Designing a minibinder for a SHOCT domain-containing protein

The target is a SHOCT domain-containing protein from Thermoanaerobacterium.

Target sequence: MEPLYVLNGTDGQLELYEDKVVIKRNGLRARMTQGLLAHDKEFFIKQISGIQYRPAGKIAKGYIQIIVQGSKENNRNAVIFTNKSNEVALKIKEQLEAMLANNATENTTSAADEIKKFKELLDEGIITEEEFNQKKKQLLGL

Starting minibinder: SEEEEQAKAERIVYKVAKKIVKSVRKKNPNDSEDELLEDAMFELEISPVDGLVSEKVAIRIVKKLLQ

This is the structural model for those sequences.
């Protein structure tokens, strides 16, 4: 399976797949800090809560950093790039933002599906209207 | 001279790296020395002083600060 996009960074590589992001380390700094067998990191899109993005300028380098649900910012989950990669980095940023928006849509759809299931339980008399309304509020973040 | 310019560059990088090491230690108090080195080198590379010294020199400076 081929990645949708590949960002070749200064000390690593970011590969974007339909369902995940893979960060590889293969530069001099990685070999001096982590050794020859530094492991690839995989982040499934559903586990990503956000990204931090800065385009590269003429002097200052850009970066993309993956932020995982329930975790703090981690510089080791980022890839640094030069302005030669700005075009592909922007495509990756935009695609990731679209995928993260789909995560929110899927969560909303999943909440709607769960509300529907609880409505069926209400209609069958298995739960009360008060129980249904309380669960509906929880699922909608109210 | 080249030697004076290199010494000035190393001094500038040292000052910035010192602040960076202090910051990454505060943010990540339980990280290993190797993890802190990676964190600090990331911050140096995205900073305005990137490229002022070679990567090997920058690594040496940060490693000394982490000791």
């Amino acid at each position: 399976m081929e990645p949708l996009y590949v960002l070749n960074g200064t000390d690593g590589q970011l590969e974007l797949y339909e369902d995940k992001v893979v960060i590889k380390r293969n530069g001099l700094r990685a070999r001096m800090t982590q050794g020859l067998l530094a492991h690839d990191k995989e982040f499934f899109i559903k586990q990503i809560s956000g990204i931090q993005y800065r385009p590269a300028g003429k002097i200052a380098k850009g970066y993309i950093q993956i932020i995982v649900q329930g975790s703090k910012e981690n510089n080791r989950n980022a890839v640094i790039f030069t302005n030669k990669s700005n075009e592909v980095a922007l495509k990756i940023k935009e695609q990731l933002e679209a995928m993260l928006a789909n995560n929110a849509t899927e969560n909303t759809t999943s909440a709607a599906d769960e509300i529907k299931k609880f409505k069926e339980l209400l209609d069958e008399g298995i739960i009360t209207e008060e129980e249904f309304n309380q669960k509906k509020k929880q699922l909608l973040g109210l | 001279s080249e030697e004076e310019e290199q010494a000035k560059a190393e001094r500038i990088v040292y000052k910035v790296a010192k602040k960076i090491v202090k910051s990454v230690r505060k943010k990540n108090p339980n990280d290993s020395e190797d993890e802190l080195l990676e964190d600090a080198m990331f911050e140096l590379e995205i900073s305005p002083v990137d490229g002022l010294v070679s990567e090997k020199v920058a690594i040496r400076i940060v490693k000394k600060l982490l000791q």

Every structure and binding effect described here is predicted by computation, and none has been measured.

What happens when the binder's phenylalanine 42 goes to arginine and its aspartate 50 to asparagine? The variant comes out behind in the prediction, so the starting design remains the incumbent, the best so far. Phe42, on the binder's second helix, lies against the target's Tyr63, Asn75, Ala78 and Ile80. Arginine forms a salt bridge with target Asp11, but leaves Tyr63 and Ala78 and brings positive charge near Arg25 and Arg76. In the binder's following loop, Asn50 trades a salt bridge with target Lys61 for a hydrogen bond to the backbone of target Ile59. The binder also shifts, and either substitution could be responsible.

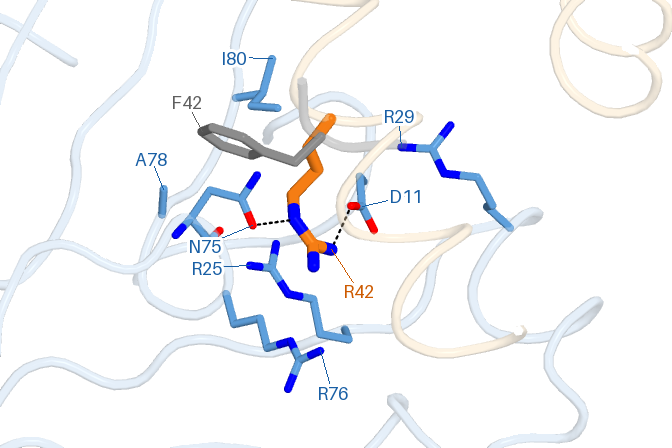
Phenylalanine 42 to arginine, with the old side chain in gray, the new one in orange and target residues including Asp11, Arg25 and Ile80 in blue. Dashes in these pictures mark polar contacts in a single prediction; only those that persist from model to model count as bonds in the text.

How does glutamate 38 to tryptophan fare, on the same helix? It is predicted to strengthen binding and becomes the incumbent. The glutamate forms a salt bridge with target Arg25 and touches Arg76. Tryptophan gives up the charge pair but spreads across the target's Arg25, Arg29, Leu37 and Arg76, while binder Glu35 gains a salt bridge to Arg76. Arginine's flat tip and hydrocarbon stem both sit well against an aromatic ring, which may explain the gain.

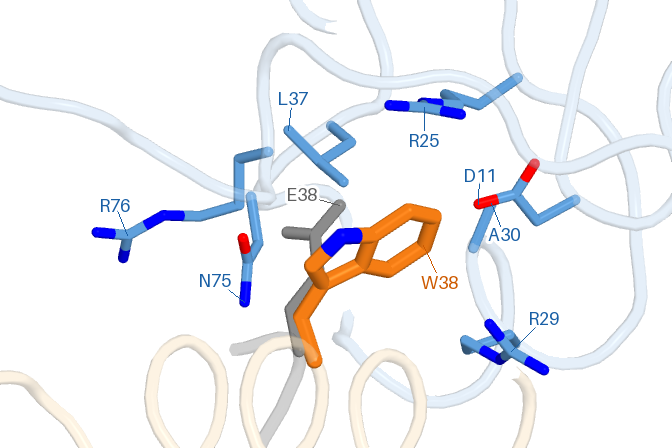
Glutamate 38 to tryptophan, among target Arg25, Arg29, Leu37 and Arg76.

What about its neighbor, aspartate 39 to lysine? This variant is inferior by the score. Asp39 forms a salt bridge with target Arg76, whereas lysine only rests against Asn75. Binder Asp31 also loses its bridge to Arg76, and binder Glu43 its hydrogen bond to Asn75. A long, positive side chain probably suits this arginine-bearing loop poorly.

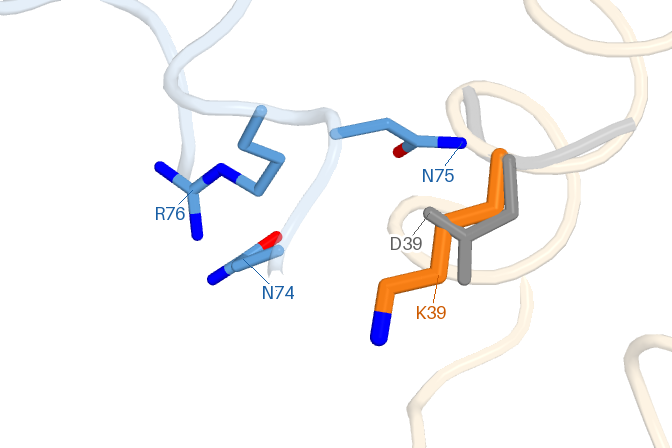
Aspartate 39 to lysine, beside target Asn74, Asn75 and Arg76.

And aspartate 39 to serine, together with glutamate 55 to leucine? The pair comes out ahead in the prediction, and both substitutions join the incumbent. The small serine replaces the salt bridge with hydrogen bonds to target Asn75 and Arg76. On the binder's third helix, Glu55 touches target Leu28 and pairs with Arg29; leucine lies along Leu28, Arg29 and Met32, a plausible home for a nonpolar side chain. Binder Lys27 also gains a backbone hydrogen bond to target Lys72. Neither substitution is tested alone, so the credit cannot be divided.

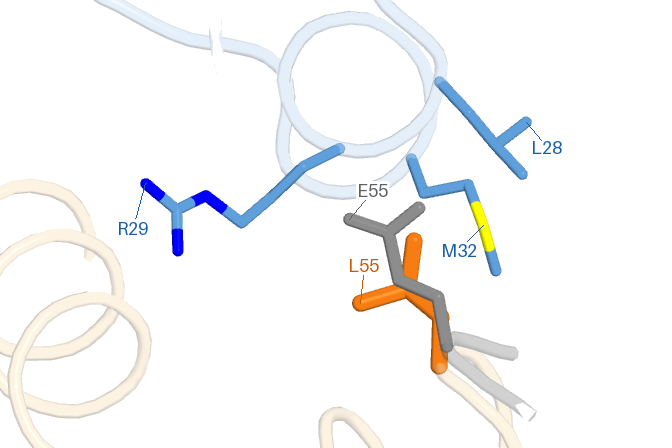
Glutamate 55 to leucine, with target Leu28, Arg29 and Met32.

What does phenylalanine 42 to tryptophan do? Predicted binding weakens, and Phe42 stays. The larger ring keeps phenylalanine's contacts with target Tyr63, Asn75, Ala78 and Ile80, and adds a hydrogen bond to Asp11. The contacts alone do not explain the decline, though the site may fit the smaller ring more comfortably.

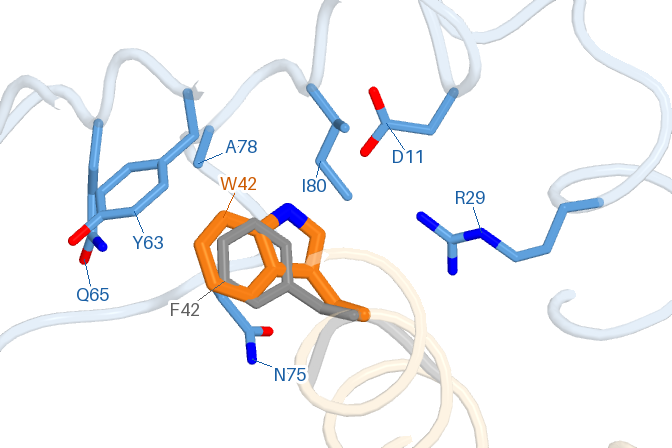
Phenylalanine 42 to tryptophan, among target Asp11, Tyr63, Asn75, Ala78 and Ile80.

Suppose tryptophan 38 goes back to glutamate while serine 39 goes to isoleucine? The variant falls far behind in the prediction. In the incumbent, Trp38 covers target Arg25, Ala30 and Arg76. Glutamate finds a salt bridge with Arg29 and hydrogen bonds to Thr33 and Gln34, but sits near the target's negative Asp11. Isoleucine has no hydroxyl and only grazes Asn75, so serine's hydrogen bonds disappear. The earlier gain from tryptophan suggests that removing it matters, but both substitutions may contribute.

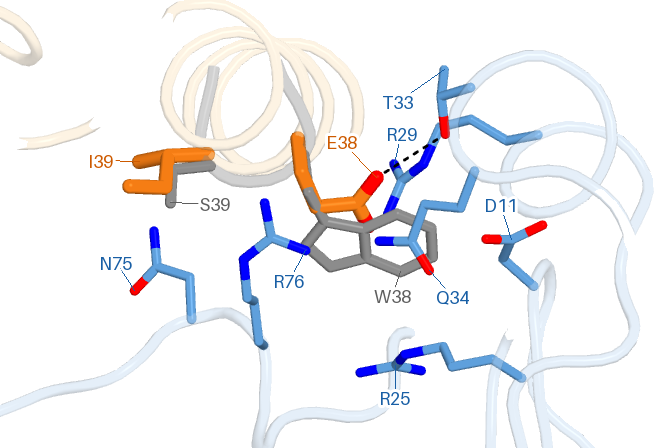
Tryptophan 38 to glutamate and serine 39 to isoleucine, with target Asp11, Arg25, Arg29, Asn75 and Arg76.

What comes of glutamate 45 to leucine, further along the second helix? It is far inferior by the score. Glu45 forms salt bridges with target Arg29 and Lys61, hydrogen-bonds to Thr10 and rests on Ile80, although it also lies near the like-charged Asp11. With leucine the model finds no reliable placement for the binder, so there are no new contacts to read. Losing the acidic group between those positive residues is the likely cause.

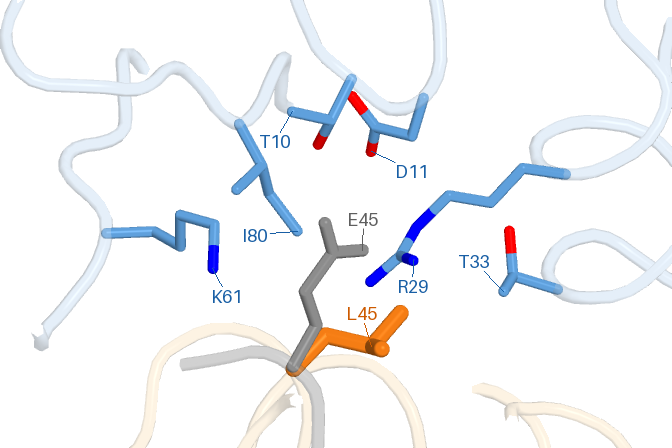
Glutamate 45 to leucine, with target Thr10, Arg29, Lys61 and Ile80.

How does the design respond to phenylalanine 42 to methionine? Predicted binding weakens sharply, and the binder's position again becomes uncertain. Methionine is nonpolar too, but it is a flexible chain. The surface formed by target Tyr63, Ala78 and Ile80 seems to need phenylalanine's particular flat shape as well as its hydrophobicity.

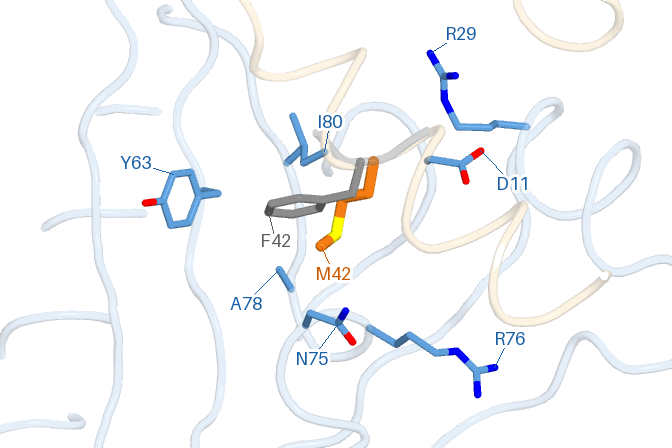
Phenylalanine 42 to methionine, with target Tyr63, Asn75, Ala78 and Ile80.

What if serine 39 goes to threonine and glutamate 45 to aspartate? This variant lands far behind in the prediction, with no dependable model of the complex. Both substitutions keep their functional group while changing its geometry. Threonine adds a methyl where serine bonds to target Asn75 and Arg76, and the shorter aspartate may be unable to span Arg29 and Lys61. Either could account for the drop.

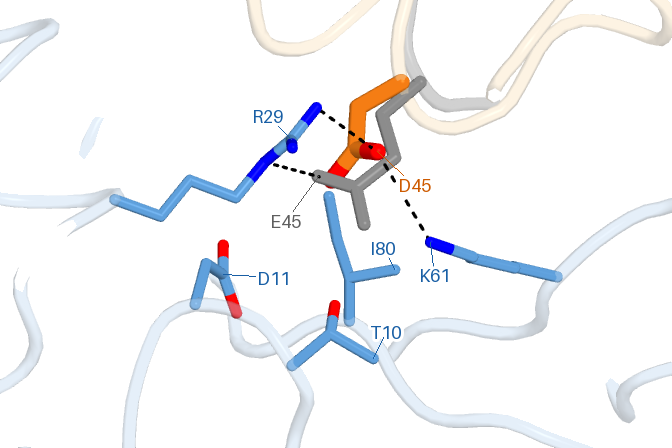
Glutamate 45 to aspartate, with target Thr10, Asp11, Arg29 and Lys61.

Where does glutamate 35 to alanine leave the design? Far below the incumbent by the score. Glu35, early in the second helix, lies against target Arg76, which alanine hardly reaches. The backbone hydrogen bonds from binder Lys27 to target Lys72 and from binder Ser39 to target Asn75 also vanish. A long acidic side chain beside Arg76 may help hold this whole target loop against the binder.

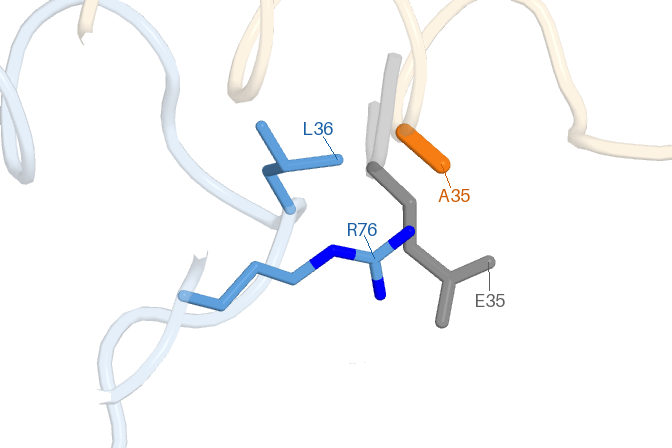
Glutamate 35 to alanine, near target Leu36 and Arg76.

What is the effect of glutamate 45 to lysine? It is predicted to weaken binding greatly. Lysine turns the nearby target Asp11 into a salt-bridge partner and still touches Ile80. However, it gives up the bonds to Thr10, Arg29 and Lys61, and the binder loses links to target Lys72, Asn75 and Arg76. Pairing with the target's positive residues here appears to matter much more than accommodating Asp11.

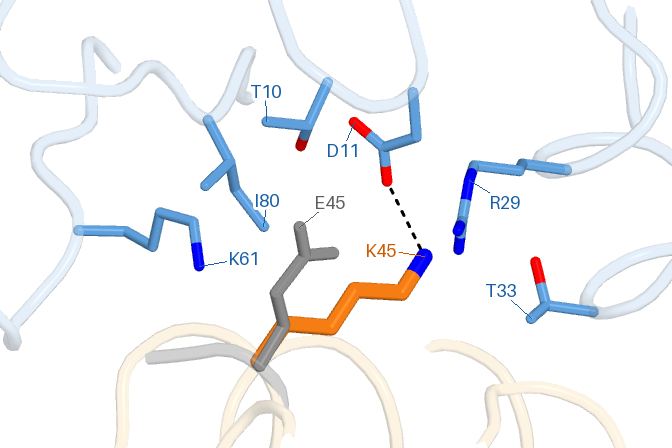
Glutamate 45 to lysine, among target Thr10, Asp11, Arg29 and Lys61.

How about aspartate 50 to histidine, in the loop after the second helix? The variant comes out behind in the prediction. Histidine still reaches target Lys61, leaning on it and forming a hydrogen bond, but aspartate's salt bridge is gone. As the earlier asparagine hinted, a neutral polar group seems an incomplete substitute for negative charge here.

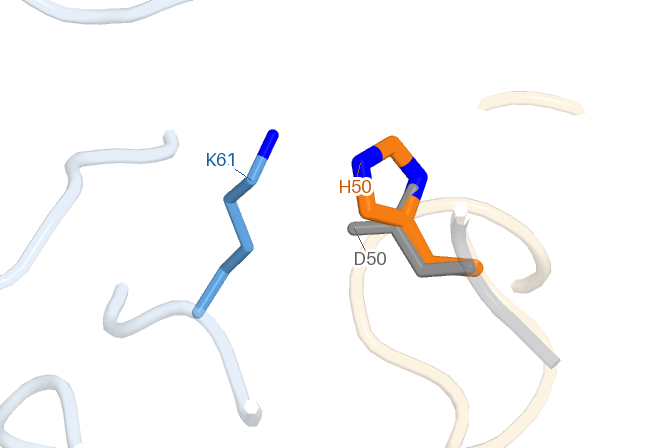
Aspartate 50 to histidine, next to target Lys61.

What follows from phenylalanine 42 to tyrosine with glutamate 43 to isoleucine? The pair is far inferior by the score, and the model cannot settle on how the binder sits. Tyrosine adds a hydroxyl to the ring that lies against target Tyr63, Ala78 and Ile80. Glu43 only brushes target Asn75 in the incumbent. That slight contact and the earlier results at position 42 cast suspicion on the tyrosine, but this variant does not isolate it.

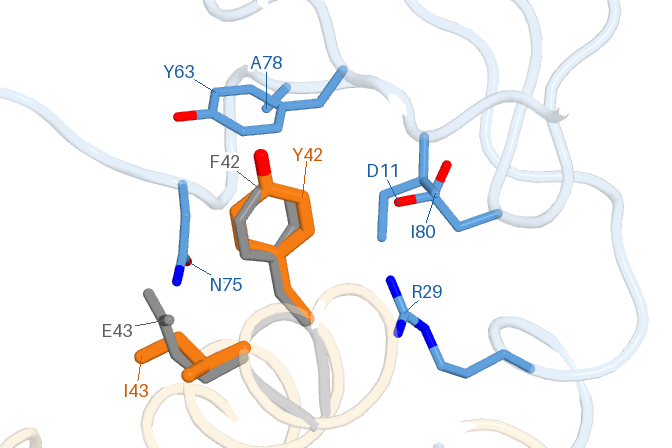
Phenylalanine 42 to tyrosine and glutamate 43 to isoleucine, laid onto the earlier design's pose, with target Tyr63, Asn75, Ala78 and Ile80.

What do methionine 41 to tryptophan and isoleucine 59 to tryptophan do together? Predicted binding becomes much weaker. Binder Met41 touches target Arg29, and Ile59, on the binder's third helix, touches Met32 in the same target helix. Trp41 extends to Met32 and Thr33, and Trp59 to Thr33 and Leu36. Meanwhile binder Lys27 loses its bond to target Lys72, and binder Leu37 leaves target Thr33. The bulky rings may crowd each other or their neighbors, though the contacts do not clearly account for so large a loss.

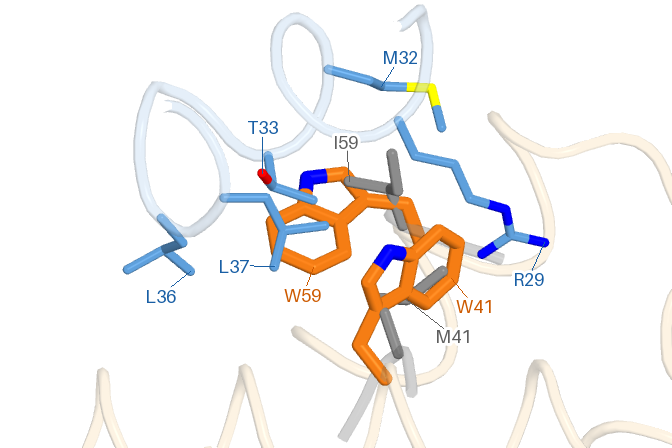
Isoleucine 59 to tryptophan and methionine 41 to tryptophan, against target Arg29, Met32, Thr33 and Leu36.

What about leucine 55 to methionine? It comes out about level in the prediction, and the incumbent keeps Leu55. Methionine lies against the same target residues, Leu28, Arg29 and Met32. This site seems content with either medium-sized nonpolar side chain.

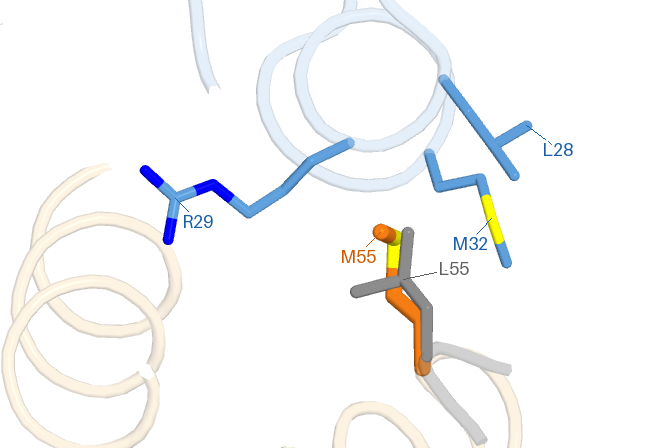
Leucine 55 to methionine, with target Leu28, Arg29 and Met32.

How do glutamate 35 to asparagine and methionine 41 to arginine compare with the incumbent? They are inferior by the score. Asn35 hydrogen-bonds to target Arg76, where glutamate lay against it. Arg41 leaves methionine's contact with target Arg29 to pair with Asp11 and touch Thr33. The binder moves on the target, and its Lys27 and Asp31 lose their bonds to target Lys72 and Arg76. The new polar contacts apparently do not make up for this, and the two substitutions cannot be separated.

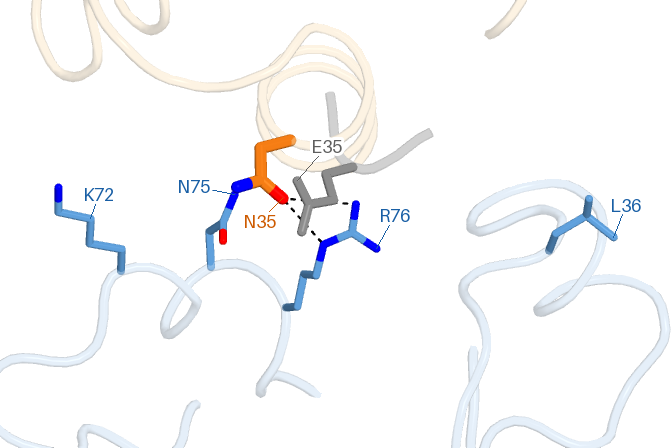
Glutamate 35 to asparagine, near target Lys72, Asn75 and Arg76.

What happens with isoleucine 59 to leucine? The variant is superior by the score and becomes the incumbent. Leucine keeps the contact with target Met32 and also reaches Thr33. Nearby contacts rearrange: binder Asp34 meets target Leu37 and binder Glu45 settles against target Arg29, while binder Leu37 leaves Thr33 and Trp38 leaves Ala30. Leucine is the same size as isoleucine but branches further from the backbone, which may fit the target helix better and generally favors a helix in the binder.

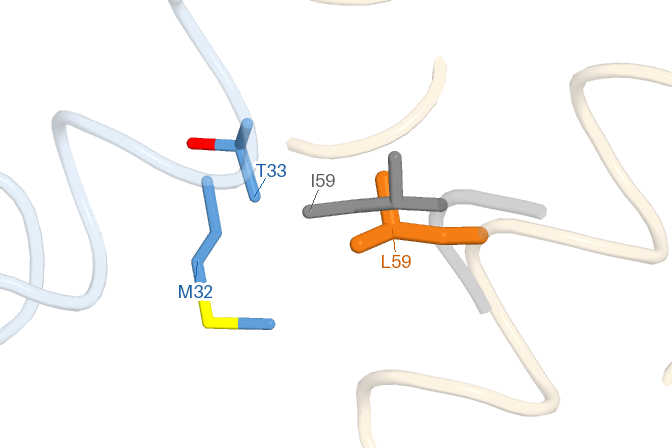
Isoleucine 59 to leucine, against target Met32 and Thr33.

And aspartate 34 to histidine, near the start of the second helix? It is predicted to weaken binding. Both side chains rest on target Leu37, so little changes locally. Further along, binder Trp38 loses target Arg25, and binder Ser39 and Glu43 each lose a hydrogen bond to target Asn75. The effect looks indirect, perhaps a small change in how the helix sits.

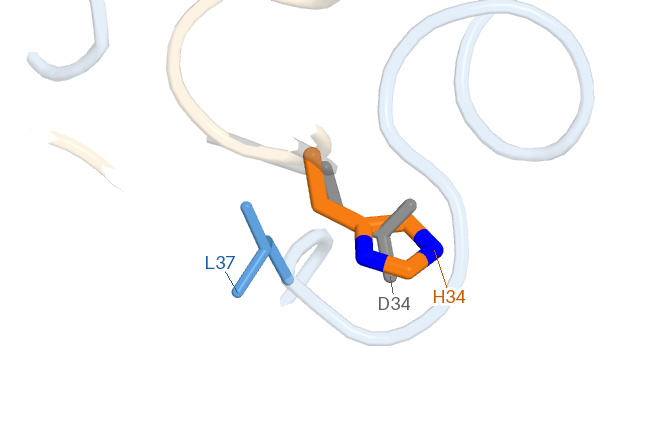
Aspartate 34 to histidine, beside target Leu37.

What does glutamate 35 to glutamine do? It comes out far behind in the prediction. In this incumbent, Glu35 touches target Leu37 and forms a salt bridge with Arg76. Glutamine has nearly the same shape and still lies against Arg76, but loses both that bridge and Leu37. Binder Ser39 and Glu43 also lose hydrogen bonds to target Arg76 and Asn75, respectively. Along with the alanine and asparagine variants, this suggests that the negative charge itself matters.

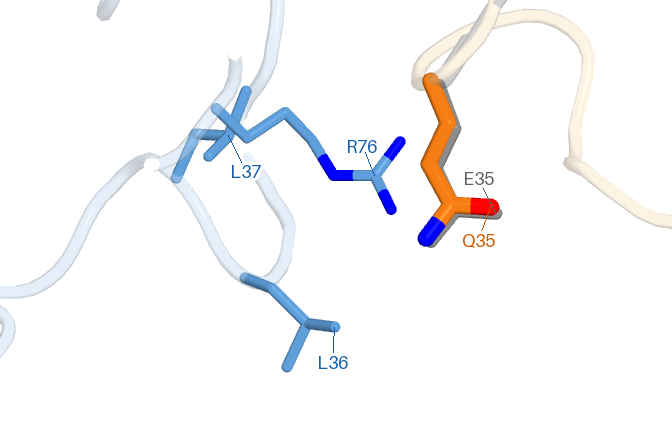
Glutamate 35 to glutamine, with target Leu36, Leu37 and Arg76.

The best design overall carries glutamate 38 to tryptophan, aspartate 39 to serine, glutamate 55 to leucine and isoleucine 59 to leucine. It comes out far ahead of the starting design in the prediction, and its interface is modelled with confidence.

Final minibinder: SEEEEQAKAERIVYKVAKKIVKSVRKKNPNDSEDELLWSAMFELEISPVDGLVSLKVALRIVKKLLQ

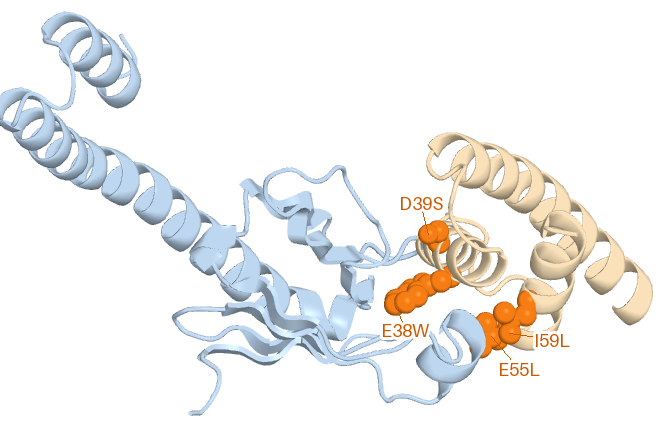
The final complex, with the target in pale blue, the binder in pale orange and the side chains that differ from the start as orange spheres.

So what does this target want from a binder? The predictions favor an interface carried by the binder's second helix, with phenylalanine at 42 against target Tyr63, Ala78 and Ile80, and tryptophan at 38 across target Arg25, Leu37 and Arg76. They favor acidic side chains facing the target's positive ones: Glu45 between Arg29 and Lys61, Glu35 at Arg76, and Asp50 at Lys61. A small serine at 39 appears to suit the target's Asn75 and Arg76, though its benefit is seen only alongside Leu55. On the third helix, medium-sized nonpolar residues do best near target Met32, with leucine or methionine at 55 and leucine at 59.

The predictions argue against replacing Phe42, even with another aromatic, against removing the charge at 35, 45 or 50, and against lysine at 39, histidine at 34 or paired tryptophans at 41 and 59. They also discourage adding positive residues to reach target Asp11, since every variant that forms that salt bridge gives up other contacts and comes out behind.